# Side-chain requirements for a nanobody against a pentapeptide repeat protein

The target is a pentapeptide repeat protein from Microseira wollei, and the sequence used here may be a single domain of it. The binder is a nanobody (VHH), whose site lies in loops toward the target's C-terminal end.

Target sequence: MLNNADLRNAQLDGVKLVIADLSNADLTHASWRKAKLMGAILRDSNLSGADLSYADLSDADLRNAKLVGAKLVGANLSAADLSGADLSGANLEGAELSDAKL

Starting nanobody: QVQLQESGGGLVAAGGSLRLSCAASGNISGIYSMGWYRQAPGKERELVASIESDGRTNYADSVKGRFTISRDNAKNTVYLAMASLKPEDTAVYYCAALVLEGPRGGGGIGLASNYWGQGTQVTVSS

Predicted starting complex, target first:
């Protein structure tokens, strides 16, 4: 569906992409403020520099995702799988990480 | 809990170099990564460079080939060597640490804490 998509710099604030397949997508510098991404498949995606502030990423599959410098302020990452993810330089102030795999 | 002390900013002519230092102290065992952000007037903070405990580094595209992040583990200090400086590099530079706490592998409340230094001004004159 959106696997392998090129969405660099996309303006996607508030979009609803629940359980969407975004695996291997290039989402660098995309804006996803307040997006609804519950259960989204983001495995191996590149979210570096993306703005995911206040997004709902609960139950998302973020295995091996690049989140370098991503803004995750107030994001809901409850029960998300972040195994192998690169969170270098990410801003996670106020993020919910209950039951998340790191 | 984590204290970050920056130094090394200042005024420099275009084409010049500066080296920023950031010493970490306090409860430093949980630090996942350290790095440098910058904030130009009217802009949001952006990542410049980061370094993980295993030495892996990341750079913003705008600074690749000009800036180098490194660390001295004995001093718990991270450095940013900035070369070929441009007027667009003018910003307040903040040292940052990301600490991840809580149970790994699920089960319980996870916490993330970002710590920031006070910032050091870098001004590049044309």

Residues are numbered sequentially along each chain, not by an antibody scheme. Initially, the nanobody's three CDR loops and part of its framework meet the target mainly at Val68, Gly69, Lys71 and the stretch from Ala85 to Glu93. All structures and binding effects described here are computed predictions, not experimental observations. Each trial modifies the best design so far, called the reference, and is compared with it.

## Trial 1: N58D + G105A

N58D + G105A is predicted to be severely damaging. In the reference, CDR2 residue Asn58 rests against the target's Val68, while Gly105 in CDR3 has no lasting contact. The variant cannot be placed on the target with confidence. Aspartate may be unwelcome beside a hydrophobic valine, or alanine may restrict a turn that needs glycine, but the pair does not separate these explanations.

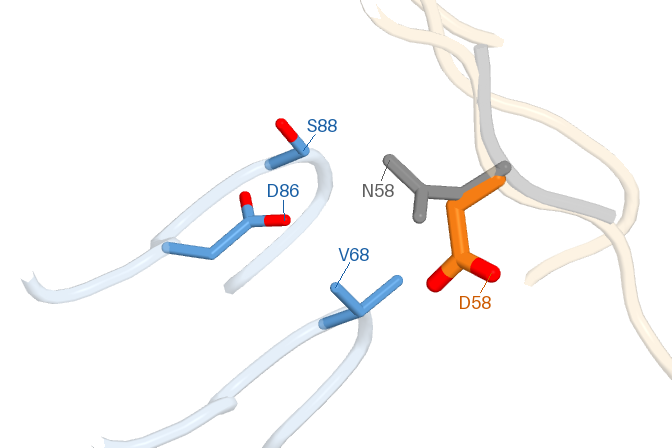
N58D overlaid on the reference pose near target Val68, Asp86 and Ser88, with the old side chain gray, the new one orange and target residues blue. Throughout, dashed lines are the polar contacts of just the one model drawn; some don't hold up in repeat predictions, and the text doesn't count them.

## Trial 2: G110F + N114H

G110F + N114H ranks far worse than the reference. Asn114 in CDR3 hydrogen-bonds to the target backbone at Ala90, Leu92 and Glu93 and packs against Asn91 and Glu93, whereas Gly110 only grazes target Leu97. No reliable binding mode emerges for the variant. A histidine ring may fail to reproduce the amide's bonding geometry, although the added bulk at 110 could also be responsible.

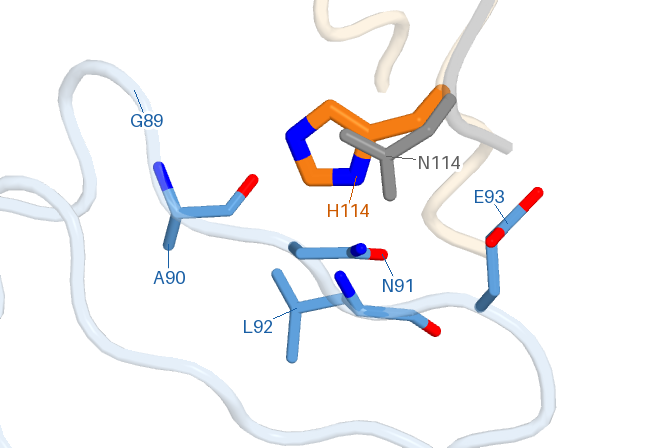
N114H overlaid on the reference pose beside target residues Gly89 to Glu93.

## Trial 3: Y32F + G110S

Together, Y32F + G110S are predicted to destabilize the complex greatly, leaving its geometry uncertain. Tyr32 in CDR1 lies against target Leu87 and hydrogen-bonds to the backbone of Ala85 and Leu87. Phenylalanine keeps the ring but lacks the hydroxyl that probably supplies this bonding. Serine also replaces the flexible glycine near target Leu97, so the loss cannot be assigned to the hydroxyl alone.

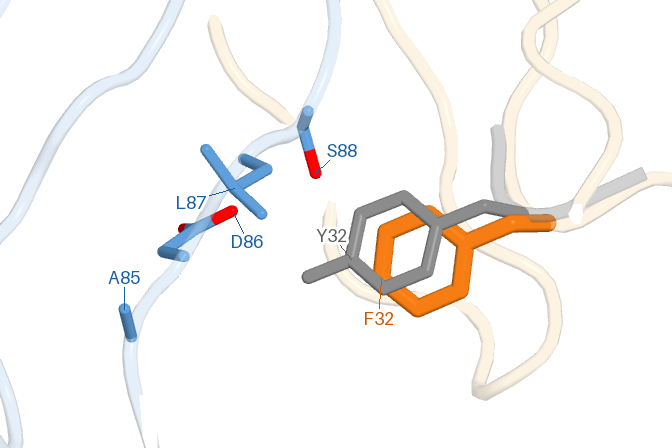
Y32F overlaid on the reference pose, with target Ala85, Asp86, Leu87 and Ser88.

## Trial 4: G107Y + N114K

The combination G107Y + N114K is predicted to be very harmful. Gly107 in CDR3 only brushes target Asp99, and the variant yields no trustworthy pose to show where a tyrosine would go. Lysine at 114 might seem to suit the target's nearby Glu93, but it is long and cannot both donate and accept hydrogen bonds as asparagine does. Disrupted backbone bonding is plausible, as is a distorted loop at 107.

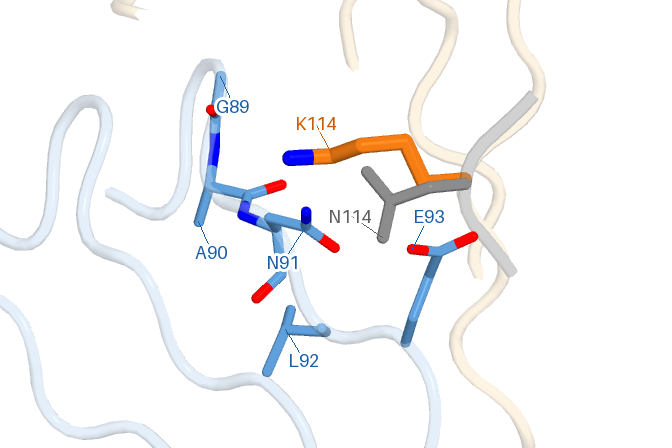
N114K overlaid on the reference pose near target Ala90, Asn91, Leu92 and Glu93.

## Trial 5: E52Y + L111I

With E52Y + L111I, the design ranks much worse. Glu52 in CDR2 packs against and hydrogen-bonds to target Ser88, but also sits close to the like charge of Asp86. Leu111 in CDR3 makes only marginal contact with target Leu97. Although tyrosine removes the charge conflict, the variant has no dependable docking arrangement. The ring may be too large here, or the β-branched isoleucine may disturb CDR3.

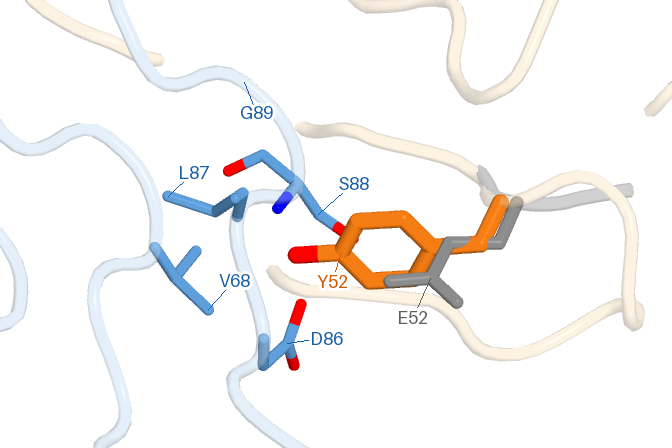
E52Y overlaid on the reference pose among target Val68, Asp86, Ser88 and Gly89.

## Trial 6: S33N + L111A

S33N + L111A is predicted to be highly damaging, and the modelled interface becomes unreliable. Ser33 in CDR1 fits against target Ser88 and hydrogen-bonds to the backbone of Gly89, a close approach that may leave no room for asparagine. Alanine at 111 gives up little direct contact with target Leu97, but could alter how the loop supports itself.

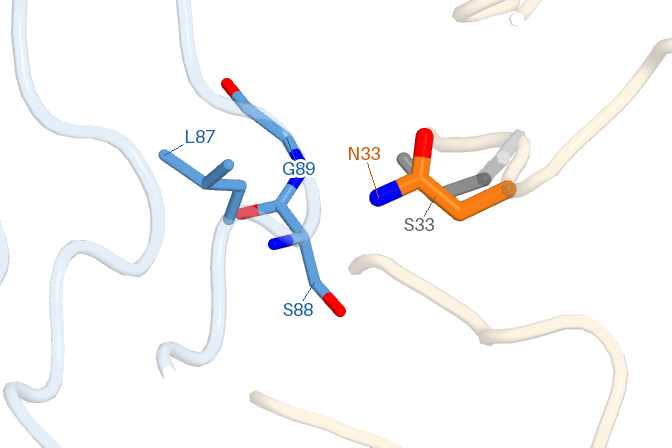
S33N overlaid on the reference pose next to target Leu87, Ser88 and Gly89.

## Trial 7: P103G

P103G is predicted to be tolerated, ranking about level with the reference. Neither proline nor glycine at this CDR3 position touches the target consistently, and the proline's rigidity appears dispensable. With nothing gained, the starting design remains the reference.

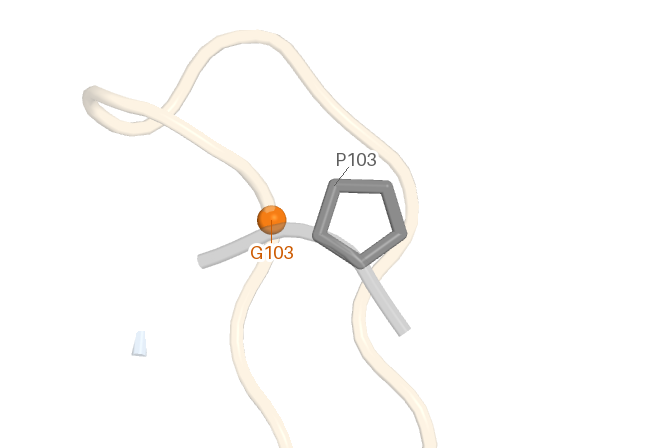
P103G, with no target residue close enough to be drawn.

## Trial 8: E52N + L111R

E52N + L111R is predicted to be advantageous. Asn52 gives up the glutamate's hydrogen bond and only skims target Ser88, but it no longer brings a negative charge close to Asp86. Arg111, like the leucine before it, scarcely reaches target Leu97. Relief of repulsion by a compact side chain is a reasonable inference, and would fit the poor result with the bulkier tyrosine. A contribution from arginine cannot be excluded, however, and both substitutions enter the new reference.

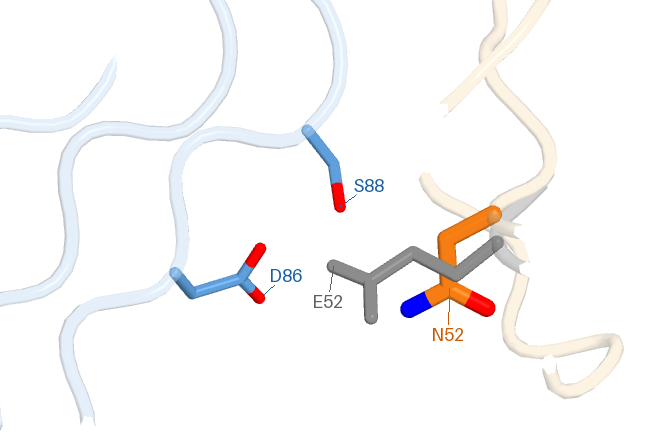
E52N beside target Asp86 and Ser88.

## Trial 9: G108Y

G108Y is predicted to stabilize the complex. Where Gly108 in CDR3 hardly touches target Ala100, tyrosine packs against Asp99 and Lys101. An aromatic ring with a polar tip suits such a surface, since it can lie along the aliphatic parts of charged side chains. The neighbouring Gly107 also gains a backbone-to-backbone hydrogen bond with target Leu102, suggesting that the loop settles more closely. Tyr108 is carried forward.

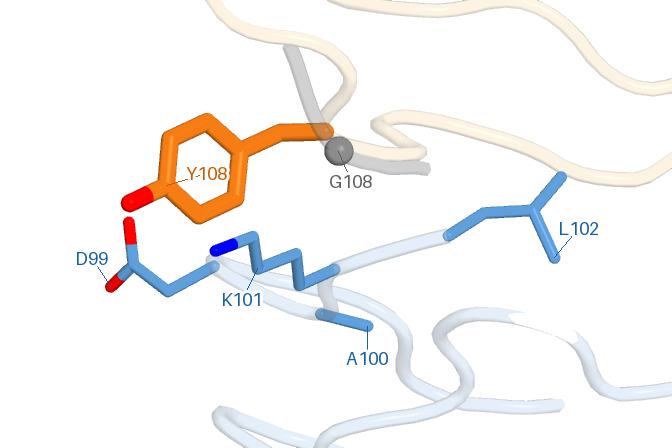
G108Y with target Asp99, Ala100, Lys101 and Leu102.

## Trial 10: Y32F + L98F

Y32F + L98F ranks far below the reference. Tyr32 at this stage hydrogen-bonds to the backbone of target Leu87 and packs against Leu87 and Ser88, while Leu98 in CDR3 nestles against Leu87 and Leu92. The variant's position on the target is unresolved. A second poor result with Phe32 is consistent with a need for the hydroxyl, but the larger Phe98 could equally crowd the target's leucines.

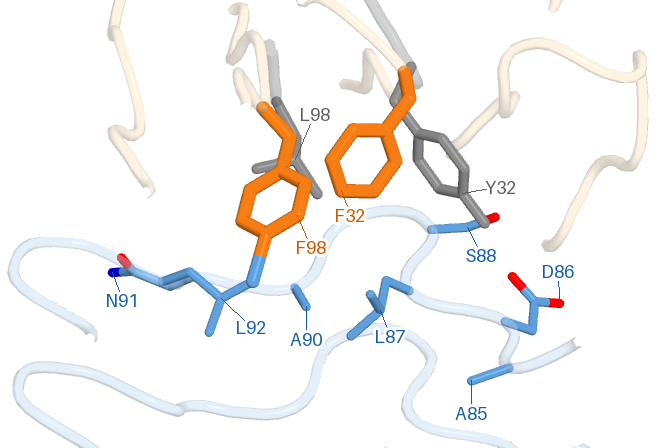
Y32F + L98F near target Ala85, Leu87, Ser88 and Leu92.

## Trial 11: L100I

On its own, L100I is predicted to be harmless but brings no clear benefit. Leu100 in CDR3 lightly touches the target's Leu87, Leu92 and Leu102, whereas isoleucine packs more firmly on Leu102 alone. One hydrophobic arrangement seems to be exchanged for an equivalent one, and the reference is unchanged.

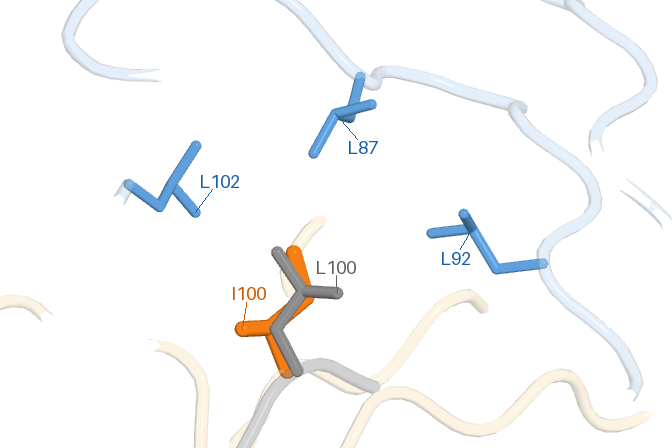
L100I facing target Leu87, Leu92 and Leu102.

## Trial 12: L100Y + I109F

The pair L100Y + I109F is predicted to be strongly destabilizing, and no credible complex is obtained. In the reference, Leu100 borders the target's leucine patch, and Ile109 in CDR3 packs on Leu97 and Leu102 while its backbone hydrogen-bonds to that of target Ala100. Aromatic rings may overfill this space and displace the backbone pairing, though either substitution could be the cause.

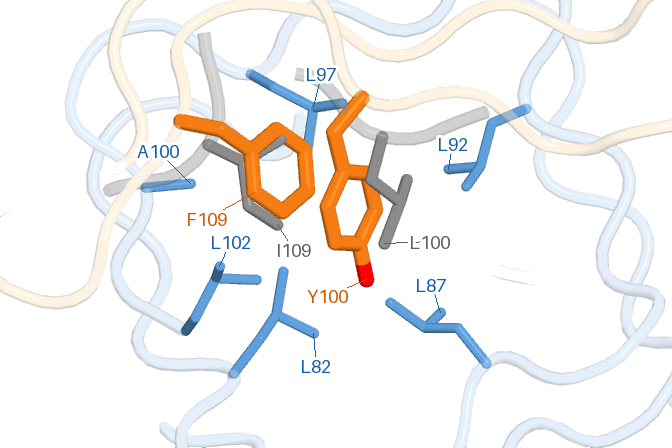
L100Y + I109F with target Leu87, Leu92, Leu97, Ala100 and Leu102.

## Trial 13: N114I

N114I alone is predicted to be extremely harmful. Isoleucine has no polar side-chain group to replace the asparagine's hydrogen bonding to the target backbone at Ala90, Leu92 and Glu93, and the pose is no longer well defined. This result isolates position 114. Together with the histidine and lysine variants, it suggests a need for a short amide of particular geometry.

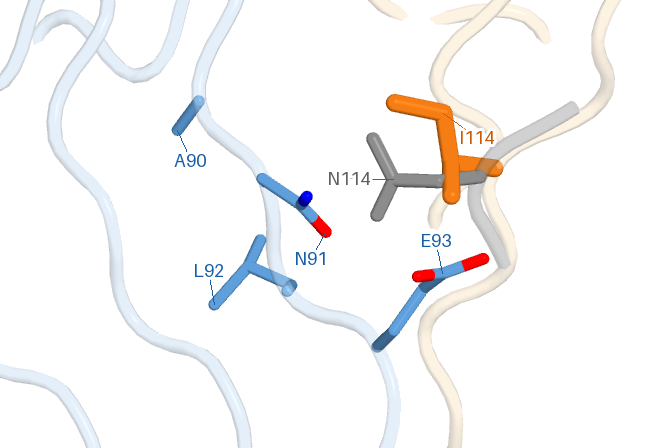
N114I beside target Ala90, Asn91, Leu92 and Glu93.

## Trial 14: P103G

Applied to the current reference, P103G again ranks about the same. Position 103 stays clear of the target with either residue. Ser50 in CDR2 gains packing against target Ser88, but this brings no evident advantage, and proline is retained.

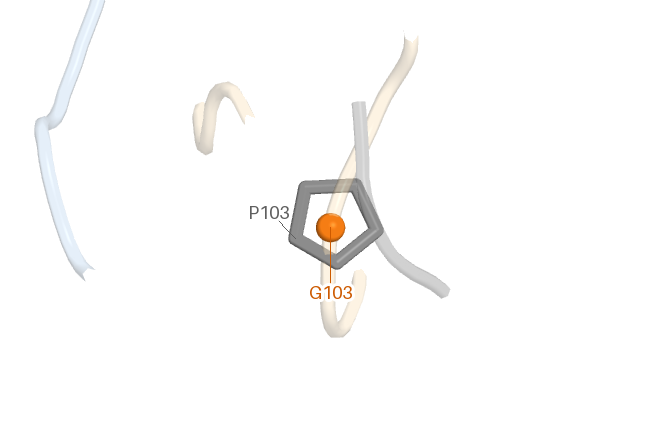
P103G, shown without target residues because none lies nearby.

## Trial 15: L100I + G102M

L100I + G102M is predicted to be helpful. Ile100 again trades the leucine's light contacts for packing on target Leu102. The nanobody's Met102 just reaches that same leucine, where glycine had no steady contact, and Arg104 gains a salt bridge with target Asp99. Because L100I alone is neutral on the same reference, the gain probably depends on methionine, by itself or with isoleucine. Its slight contact explains little, so it may act by reshaping CDR3. Both substitutions are kept.

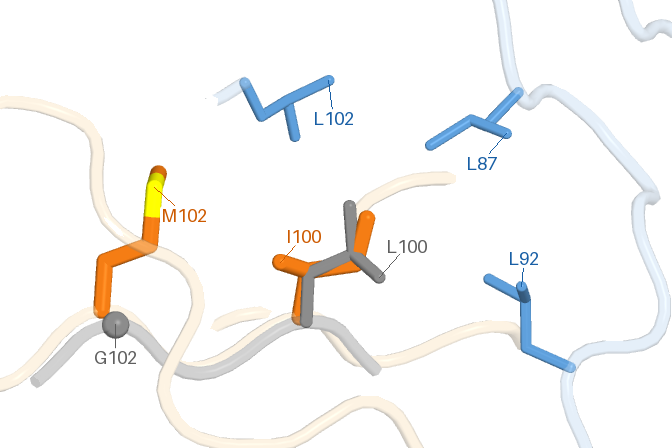
L100I + G102M near target Leu87, Leu92 and Leu102.

## Trial 16: S50H + A112W

S50H + A112W ranks markedly worse, by a wide margin, and lacks a convincing bound arrangement. Ser50 sits at the edge of contact with target Val68, Ser88 and Gly89, and Ala112 in CDR3 packs directly on Leu92. Both substitutions put rings where small side chains face the target, so crowding at either position is a likely explanation. The reference stands.

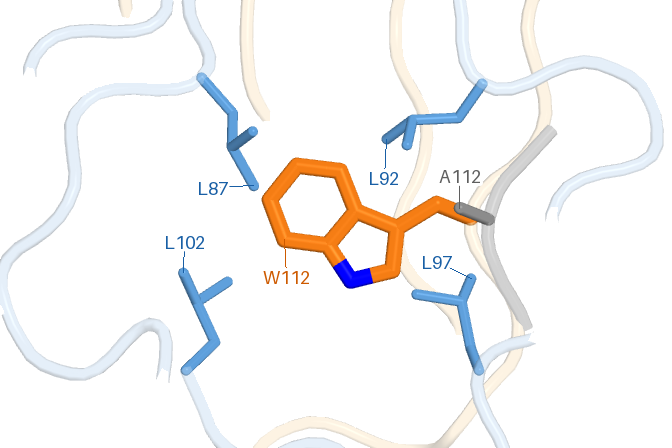
A112W overlaid on the reference pose near target Leu87, Leu92, Leu97 and Leu102.

## The resulting design and what the target favors

The best design overall is that of trial 15, which carries E52N + L100I + G102M + G108Y + L111R. It ranks far better than the starting nanobody, and its interface is predicted with confidence.

Final nanobody: QVQLQESGGGLVAAGGSLRLSCAASGNISGIYSMGWYRQAPGKERELVASINSDGRTNYADSVKGRFTISRDNAKNTVYLAMASLKPEDTAVYYCAALVIEMPRGGGYIGRASNYWGQGTQVTVSS

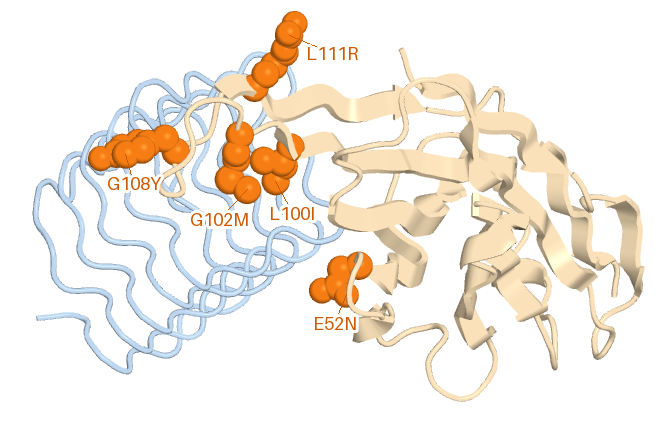
The final complex, with the target pale blue, the nanobody pale orange and the side chains that differ from the start as orange spheres.

The predictions favor a binder that hydrogen-bonds to the target's exposed loop backbone, here through Tyr32, Ser33, Tyr37 and Asn114. The evidence is firmest for asparagine at 114, the only one of these positions tested alone. The target's Leu87, Leu92, Leu97 and Leu102 appear to suit aliphatic partners, supplied by Leu98, Ile100, Ile109 and the small Ala112, while Leu47 and Asn58 cover target Val68.

Around this core, the models favor complementary charges: Glu44 pairs with target Arg33 and Lys71, Arg56 with Asp86, and Arg104 with Asp99. A compact, neutral residue at 52 and arginine at 111 are favored as a pair. CDR3 gains from tyrosine at 108, against target Asp99 and Lys101, and probably from methionine at 102, while position 103 accepts proline or glycine.

The predictions argue against replacing Asn114 and, less firmly, against a negative charge at 52 beside target Asp86. They also caution against removing the Tyr32 hydroxyl, enlarging Ser33, Ser50 or Ala112, replacing Gly110, and putting aromatic rings into the leucine patch, although each of these cautions rests on paired substitutions.